# Side-chain substitutions in a minibinder against an XRE-family transcriptional regulator

The binder covered a mixed surface of strands, loops and a helix on its target, an XRE-family transcriptional regulator from Alphaproteobacteria, possibly a single domain of the full protein. The starting design was a 69-residue minibinder that met this surface mainly through its first and third helices. All structures were computed, and every verdict on binding came from a prediction of the interface, not from measurement.

Target sequence: MTTQEMSRKHPVSGKDLLRGEREITLTFRGQMMRVMMPGWYAADDLTGDDGLHDPADMKISDRALNSLKAQAAGLLIPAEVKSIRKRLRITQREAGTIIGGGPNAFQKYETGDILVSKAIDTALRLLARDPARLQELRAEDPAARGG

Starting binder sequence: ESEIEKEFRKLKEKAEKYIKYLPEDKKGKDVREYFEDKIKEILELKPSEEEKINSLKKAIRYLSFFLKR

Folding the sequences together gives this model.
């Protein structure tokens, strides 16, 4: 009749839960974002406040909140970081090595898993205005100094 | 009591309630200790009530992952 994968019981309330989505509101420093949050929700939990979530669901709300925090701090959001990197025509790994943060940092900046530091934000903004300066950063690379 | 203070109190109580529903085996005890420390950190170190609320909501969502079925 129904798939067993579409129902659970809430361990605290005892209510039957169905797989679904609820629109939640995230706020930070007067800024707001609405996110369709997947989860396991009781039919009468219209706001989604008592939902349960799988690990992949957590990424959605966590990344959205990080974007709000970046906006509130005046830092580049994930899409902007990606746009600048693409215009510079470098890979994520190259960006982490040349600009900073290490080889895995830009993957995390661009998914929204972590915020850019003020230093990385400033470097990206300067490079976006004057991409030719990337050559200067390559010249300052410690590996290049040895040669 | 402001709406922000009311929401903070509700979330703190919810987190404490969920911790009680963690399994009582070794893994559940380790998870309990981790989240009790995390909640203490949130209450003591986050710089604003808004940051505390957001962090508690996040903690509750991760906590619910380990709840006893």
């Amino acid at each position: 009749m129904t798939t067993q994968e579409m129902s659970r019981k809430h361990p605290v309330s005892g209510k039957d839960l169905l797989r679904g989505e609820r629109e939640i509101t995230l706020t930070f420093r007067g800024q707001m974002m609405r996110v369709m949050m997947p989860g396991w929700y009781a039919a009468d939990d219209l706001t989604g406040d008592d939902g349960l979530h799988d690990p992949a669901d957590m990424k959605i709300s966590d990344r959205a909140l990080n974007s709000l925090k970046a906006q509130a701090a005046g830092l580049l959001i994930p899409a902007e970081v990606k746009s600048i990197r693409k215009r510079l025509r470098i890979t994520q790994r190259e960006a982490g090595t040349i600009i900073g943060g290490g080889p895995n940092a830009f993957q995390k900046y661009e998914t929204g898993d972590i915020l850019v530091s003020k230093a990385i934000d400033t470097a990206l903004r300067l490079l976006a205005r004057d991409p030719a300066r990337l050559q200067e950063l390559r010249a300052e690379d410690p590996a290049a100094r040895g040669g | 009591e402001s709406e922000i203070e009311k929401e903070f109190r509700k979330l703190k109580e919810k987190a404490e309630k969920y911790i009680k529903y963690l399994p009582e085996d070794k893994k559940g005890k380790d998870v309990r200790e981790y989240f009790e420390d995390k909640i203490k950190e949130i209450l003591e170190l986050k710089p604003s009530e808004e940051e505390k609320i957001n962090s508690l909501k996040k903690a509750i969502r991760y906590l619910s992952f380990f709840l006893k079925r």

Each variant was made from the best design so far and compared with it. All substitutions were in the binder.

## Serine in place of Asn54, glutamine in place of Arg69

Asn54, in the third helix, hydrogen-bonded to the backbone of target Thr27 and packed against target Leu65. The terminal Arg69 lay near target Arg8.

The variant was more likely to bind, by the model, and became the best design so far. Ser54 kept only the backbone bond, and Gln69 made no lasting contact. Binder Tyr62 gained packing on target Asp62, while binder Glu50 lost contacts with target Phe28 and Arg29. Relief of the repulsion between the arginines may have helped.

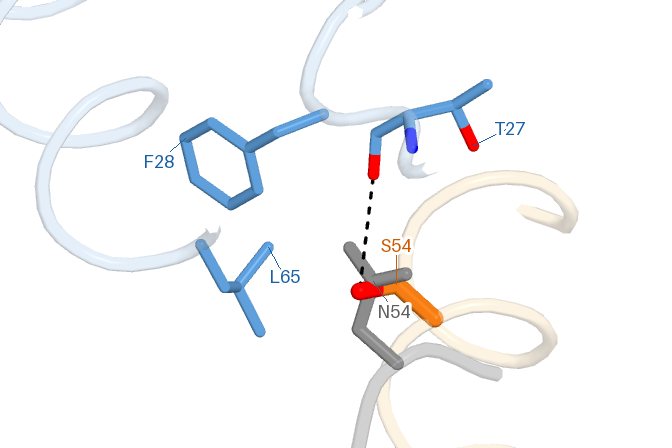
Serine in place of Asn54 near target Thr27, Phe28 and Leu65, with the old side chain gray, the new one orange and target residues blue. Throughout, dashed lines are the polar contacts of just the one model drawn; the text counts only contacts that most of the models share.

## Valine in place of Tyr62, methionine in place of Ser64

In the third helix, Tyr62 packed on target Met58 and Asp62 and hydrogen-bonded to the latter. Ser64 grazed target Leu52.

These substitutions were predicted to destabilize the complex greatly and were dropped. No reliable pose emerged. Valine cannot supply the side-chain hydrogen bond, and methionine may have been too bulky.

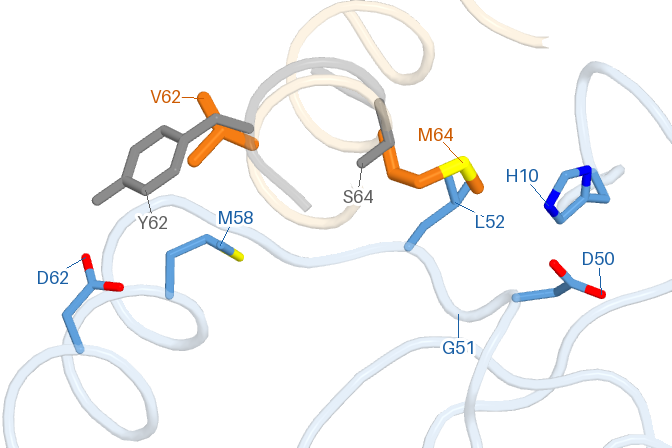
Valine in place of Tyr62 and methionine in place of Ser64, with target Leu52, Met58 and Asp62.

## Glutamate in place of Lys14, arginine in place of Lys58

Lys14, in the first helix, formed a salt bridge with target Asp50 and a hydrogen bond to the backbone of target Asp49. Lys58 lightly touched target Asp62 and Leu65.

By the model, binding became far less likely, and both lysines stayed. The binder could not be placed with confidence. Reversing the charge beside an acidic loop was a plausible cause, although the arginine may have contributed.

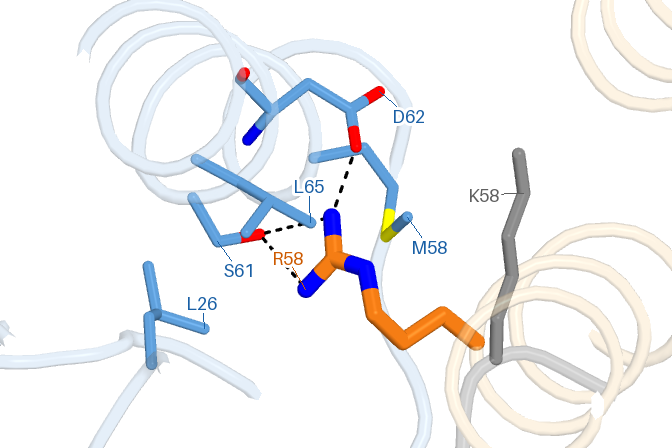
Arginine in place of Lys58, near target Met58, Asp62 and Leu65.

## Aspartate in place of Glu51, valine in place of Phe65

Glu51 formed a salt bridge with target Arg29. At the far end of the third helix, Phe65 rested on target Asp54 and Met58.

A large predicted stabilization of the complex made this the best design so far. Asp51 only brushed Arg29, while Val65 packed against target His53, Pro55 and Met58. Binder Ser64 now packed on target Leu52 and hydrogen-bonded to the His53 backbone. The smaller valine may have let the helix settle closer, though its effect was not isolated.

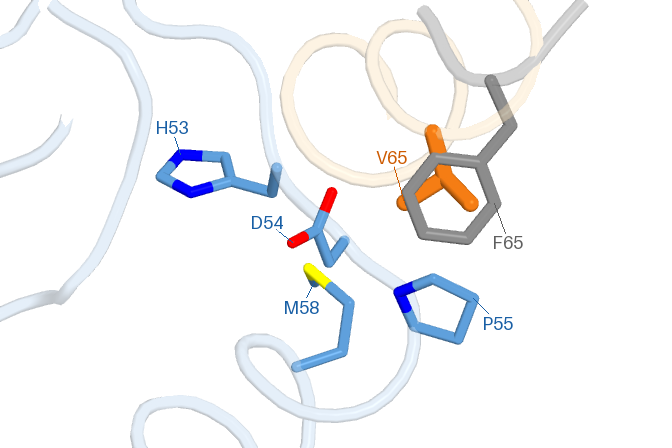
Valine in place of Phe65, with target His53, Asp54, Pro55 and Met58.

## Leucine in place of Tyr21, histidine in place of Arg61

Tyr21, in the first helix, covered target Pro11 and Val12. Arg61, in the third, lay against target Ile24, His53 and Met58.

This variant was far less likely to bind, by the model, and was set aside. The pose shifted, with Leu21 losing Val12 and His61 losing Ile24. Both shorter side chains probably covered less of the nonpolar surface.

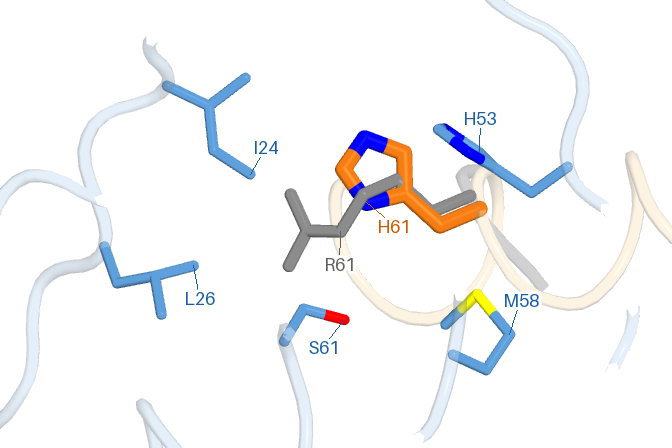
Histidine in place of Arg61, with target Ile24, His53 and Met58.

## Glutamate in place of Tyr21, histidine in place of Lys68

Tyr21 packed on target Pro11 and Val12, whereas Lys68, in the tail, had no persistent partner.

The pair was predicted to be strongly destabilizing and was not kept. The pose was too uncertain to assign contacts, but a carboxylate would be expected to suit that nonpolar patch poorly.

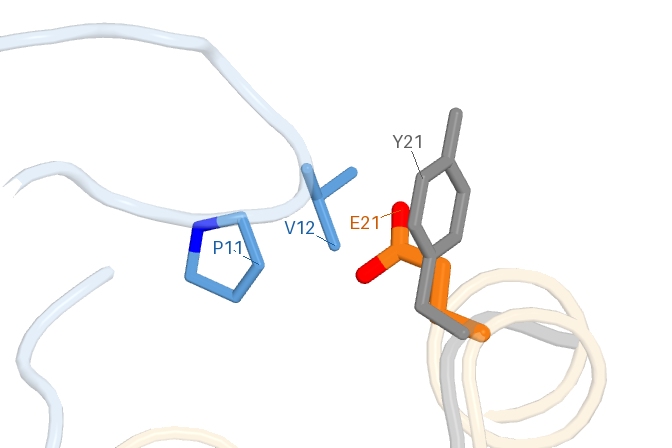
Glutamate in place of Tyr21, overlaid on the earlier pose beside target Pro11 and Val12.

## Isoleucine in place of Tyr18, leucine in place of Asp51

Tyr18, in the first helix, hydrogen-bonded to target His10 and packed on it and Val12. Asp51 was in marginal contact with target Arg29.

The model rated the variant less likely to bind, and it was discarded. Neither new residue engaged the target steadily, and binder Ser54 lost its bond to target Thr27. Aliphatic side chains apparently could not replace these polar groups.

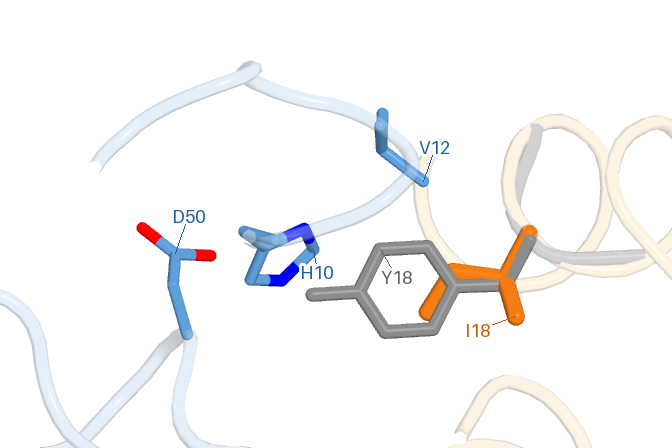
Isoleucine in place of Tyr18, with target His10, Val12 and Asp50.

## Aspartate in place of Glu50, asparagine in place of Ser64

Glu50, early in the third helix, just reached target Gly30. Ser64 packed on target Leu52 and bonded to the His53 backbone.

Marked destabilization was predicted, so neither substitution was retained. Asp50 of the binder had no stable contact. Asn64 still met Leu52 but bonded to the backbone of target Gly51 instead, and binder Tyr18 gained a bond to target Asp50. The original bond to His53 may have seated the helix better.

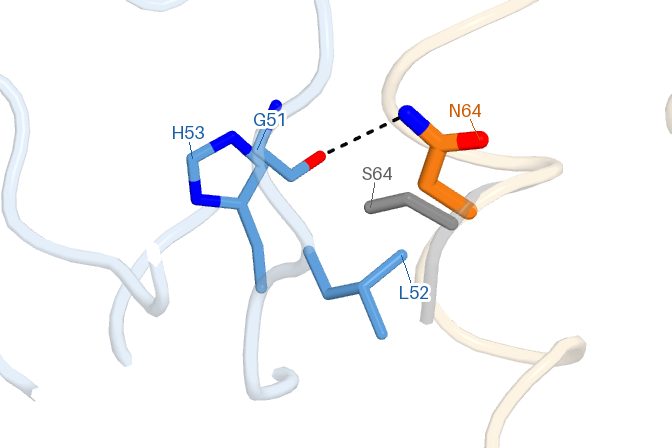
Asparagine in place of Ser64, with target Gly51, Leu52 and His53.

## Glutamate in place of Lys14, tyrosine in place of Gln69

Lys14 engaged target Asp49 and Asp50, while Gln69 had no regular contact.

The substitutions were predicted to destabilize the complex and were left behind. Glu14 put a negative charge beside target Asp50, Tyr69 skimmed target Lys9 and Pro11, and binder Tyr62 lost its contacts with target Met58 and Asp62. Charge repulsion would fit both variants carrying Glu14.

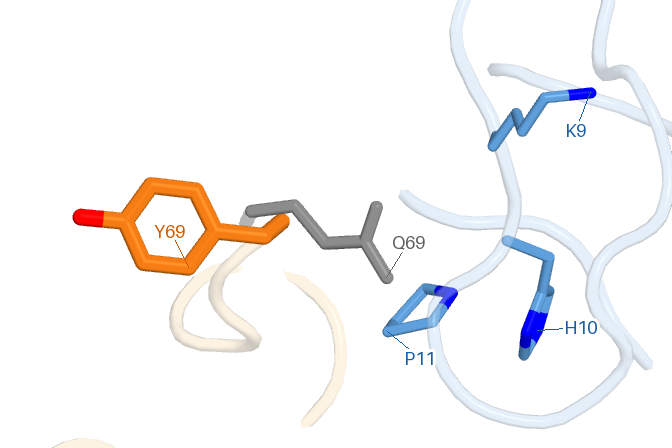
Tyrosine in place of Gln69, with target Lys9, His10 and Pro11.

## Methionine in place of Tyr21, tyrosine in place of Arg61

Tyr21 lay over target Pro11 and Val12, and Arg61 over target Ile24, His53 and Met58.

Binding was much less likely, by the model, and the original residues remained. No dependable pose was found. A rigid ring may have fitted poorly where the flexible arginine had lain, but the loss of Tyr21 could also have mattered.

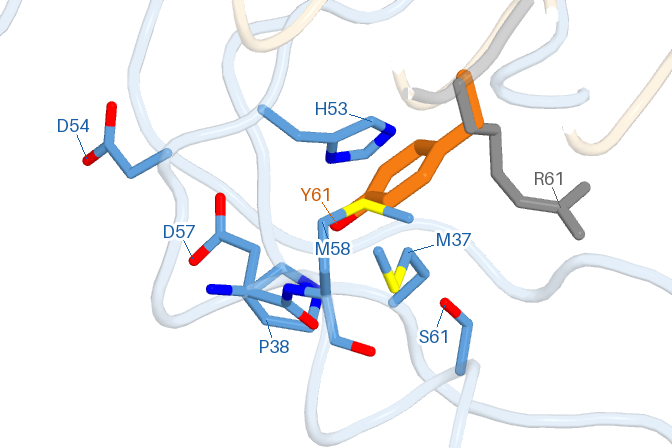
Tyrosine in place of Arg61, overlaid on the earlier pose near target His53, Met58 and Ser61.

## Glutamate in place of Lys20, histidine in place of Tyr62

Lys20, in the first helix, made no steady contact. Tyr62 packed on target Met58 and Asp62 and hydrogen-bonded to that aspartate.

Together the substitutions were predicted to stabilize the complex, giving a new best design so far. His62 preserved the tyrosine's interactions, suggesting that a smaller polar ring sufficed, and Glu20 stayed clear of the target. The contacts did not explain the gain.

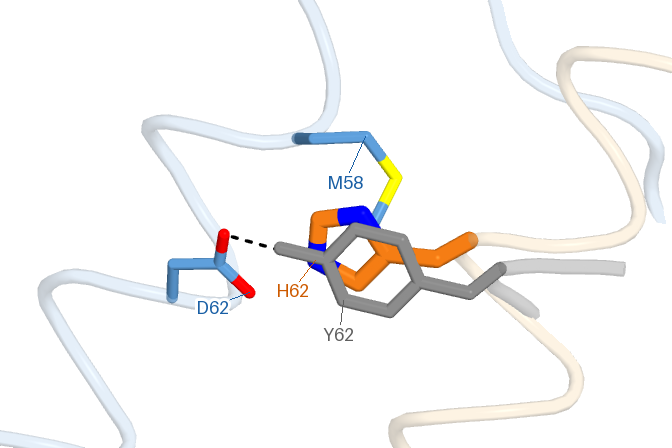
Histidine in place of Tyr62, with target Met58 and Asp62.

## Methionine in place of Glu1, isoleucine in place of Lys17

Glu1 had no lasting contact, and Lys17, in the first helix, packed on target Val12.

The variant was about as likely to bind, by the model, and was not adopted. Met1 remained unengaged and Ile17 also packed on Val12, so this contact probably depended on hydrocarbon more than charge.

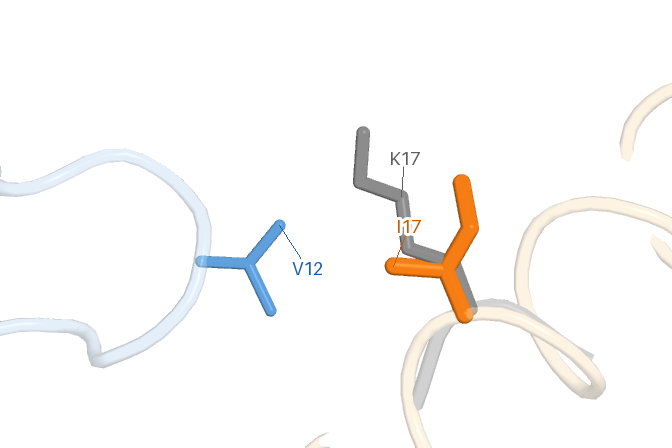
Isoleucine in place of Lys17, beside target Val12.

## Valine in place of Lys12, proline in place of Lys68

Neither Lys12, in the first helix, nor Lys68, in the tail, touched the target consistently.

Predicted stability was essentially unchanged, and the lysines were kept. Val12 of the binder found no partner, and Pro68 only grazed target Arg8 and Pro11, consistent with both positions being peripheral.

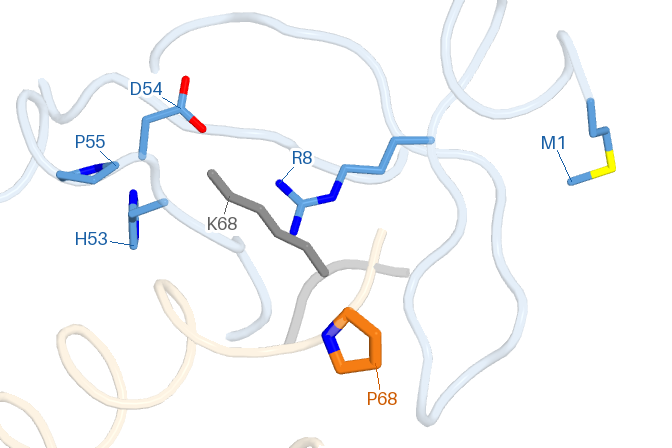
Proline in place of Lys68, with target Arg8, His53 and Pro55.

## Tyrosine in place of Asp51, phenylalanine in place of Arg61

In the best design so far, Asp51 formed a salt bridge with target Arg29, and Arg61 packed on target His53, Met58 and Ser61.

The model made this variant far less likely to bind, and it was rejected. Its placement was unresolved. Tyrosine could not form the salt bridge, and a ring at position 61 may again have fitted poorly.

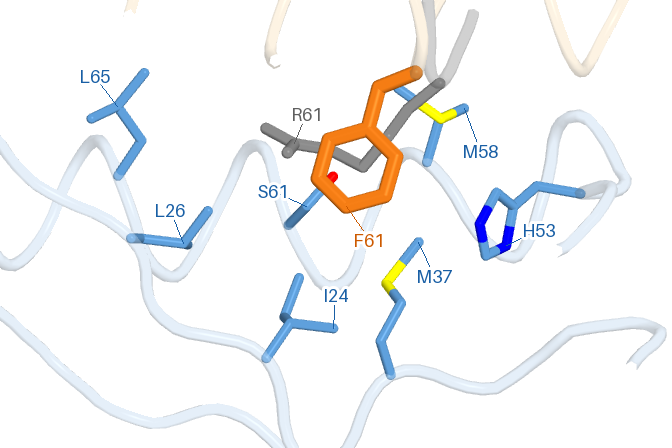
Phenylalanine in place of Arg61, with target Ile24, His53, Met58 and Ser61.

## Lysine in place of Ser64, proline in place of Val65

Ser64 met target Leu52 and the His53 backbone, and Val65 sat against target His53, Pro55 and Met58.

Severe destabilization of the complex was predicted, and both substitutions were dropped. There was no trustworthy pose. Lysine may have crowded the target loop, and proline, lacking a backbone amide hydrogen, may have distorted the helix.

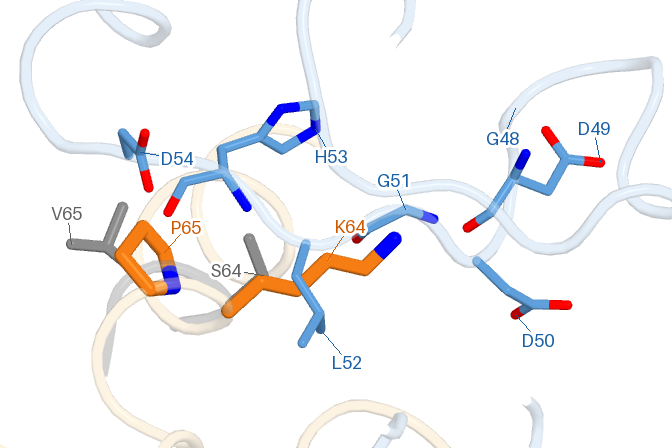
Lysine in place of Ser64 and proline in place of Val65, overlaid on the earlier pose near target Gly51, Leu52 and His53.

## Histidine in place of Tyr21, phenylalanine in place of Gln69

Tyr21 contacted target Pro11 and Val12, while Gln69 was unengaged.

By the model, the likelihood of binding hardly moved, and the best design so far stood. His21 kept only Val12. Phe69 packed on target Arg8, Leu17, Trp40 and Leu52, and binder Tyr18 also reached Leu52. The added packing may have offset a loss at position 21, or neither change mattered much.

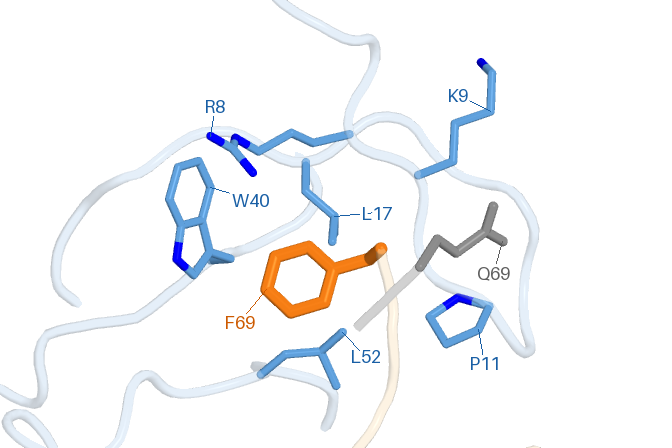
Phenylalanine in place of Gln69, with target Arg8, Leu17, Trp40 and Leu52.

## Asparagine in place of Asp51, glutamate in place of Lys68

Asp51 paired with target Arg29, and Lys68 had no fixed partner.

The variant was predicted to destabilize the complex substantially and was not carried forward. No pose could be assigned confidently. Asparagine resembles aspartate in size but lacks its charge, which pointed to the salt bridge, although an acidic residue in the tail may also have been unfavorable.

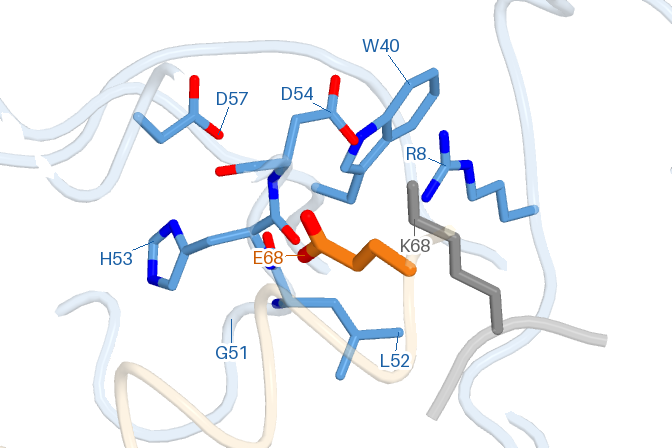
Glutamate in place of Lys68, overlaid on the earlier pose near target Arg8, Asp54 and Asp57.

## Asparagine in place of Ser54, alanine in place of Leu67

Ser54 hydrogen-bonded to the backbone of target Thr27. Leu67, in the tail, packed on target Pro11.

The resulting design was less likely to bind, by the model, and was not kept. Asn54 bonded to both the backbone and side chain of Thr27, and binder Val65 gained contact with target Asp54, but Ala67 only brushed target Pro11 and Leu52. Lost leucine packing, the bulkier asparagine, or both may have outweighed these additions.

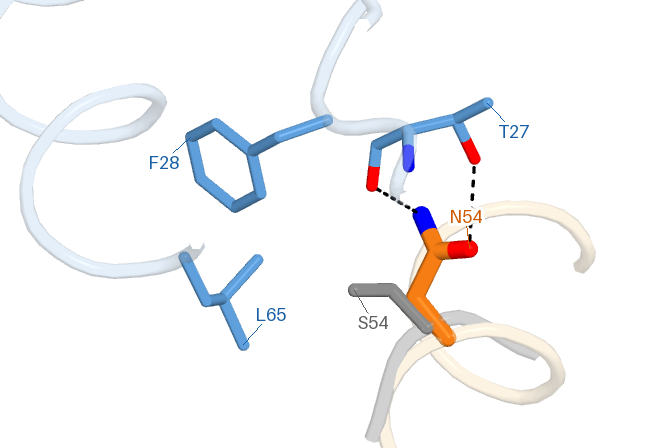
Asparagine in place of Ser54, with target Thr27, Phe28 and Leu65.

## The final design and what the predictions favored

The best design overall carried Glu20, Asp51, Ser54, His62, Val65 and Gln69. It had a confidently modelled interface and was far more likely to bind than the starting design, by the model.

Final binder sequence: ESEIEKEFRKLKEKAEKYIEYLPEDKKGKDVREYFEDKIKEILELKPSEEDKISSLKKAIRHLSVFLKQ

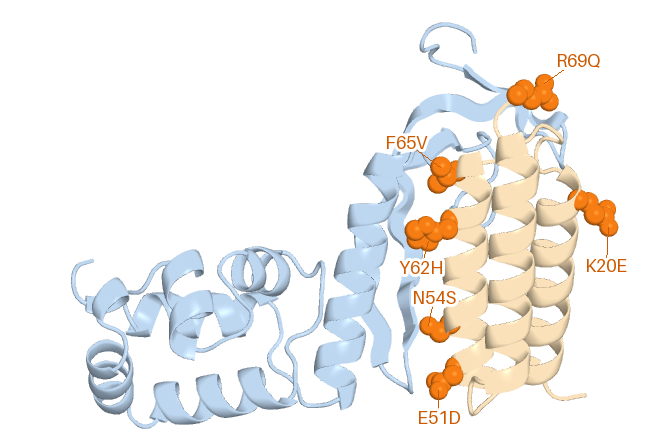
The whole final complex, with the target pale blue, the binder pale orange and side chains that differ from the start as orange spheres.

Because substitutions came in pairs, preferences at individual positions remained inferences. On the binder's first helix, the predictions favored a positive Lys14 against target Asp49 and Asp50, a hydrogen-bonding ring at 18 against target His10, and an aromatic side chain at 21 over target Pro11 and Val12. Either lysine or isoleucine served at 17.

On the third helix, they favored Glu50 and a short, acidic Asp51 by target Arg29, serine at 54 and 64 to bond with the target backbone, and a long, flexible Arg61 across target His53 and Met58. A polar ring at 62, with histidine in the best design, suited target Asp62. Compact, nonpolar Val65 fitted against target Pro55, and Leu67 covered target Pro11.

The changes to avoid, on these predictions, were an acidic residue at 14, loss of the charge at 51, rings at 61, larger side chains at 64, proline at 65, and nonaromatic replacements at 18, 21 or 62. Additional contacts alone did not make a design more likely to bind, by the model.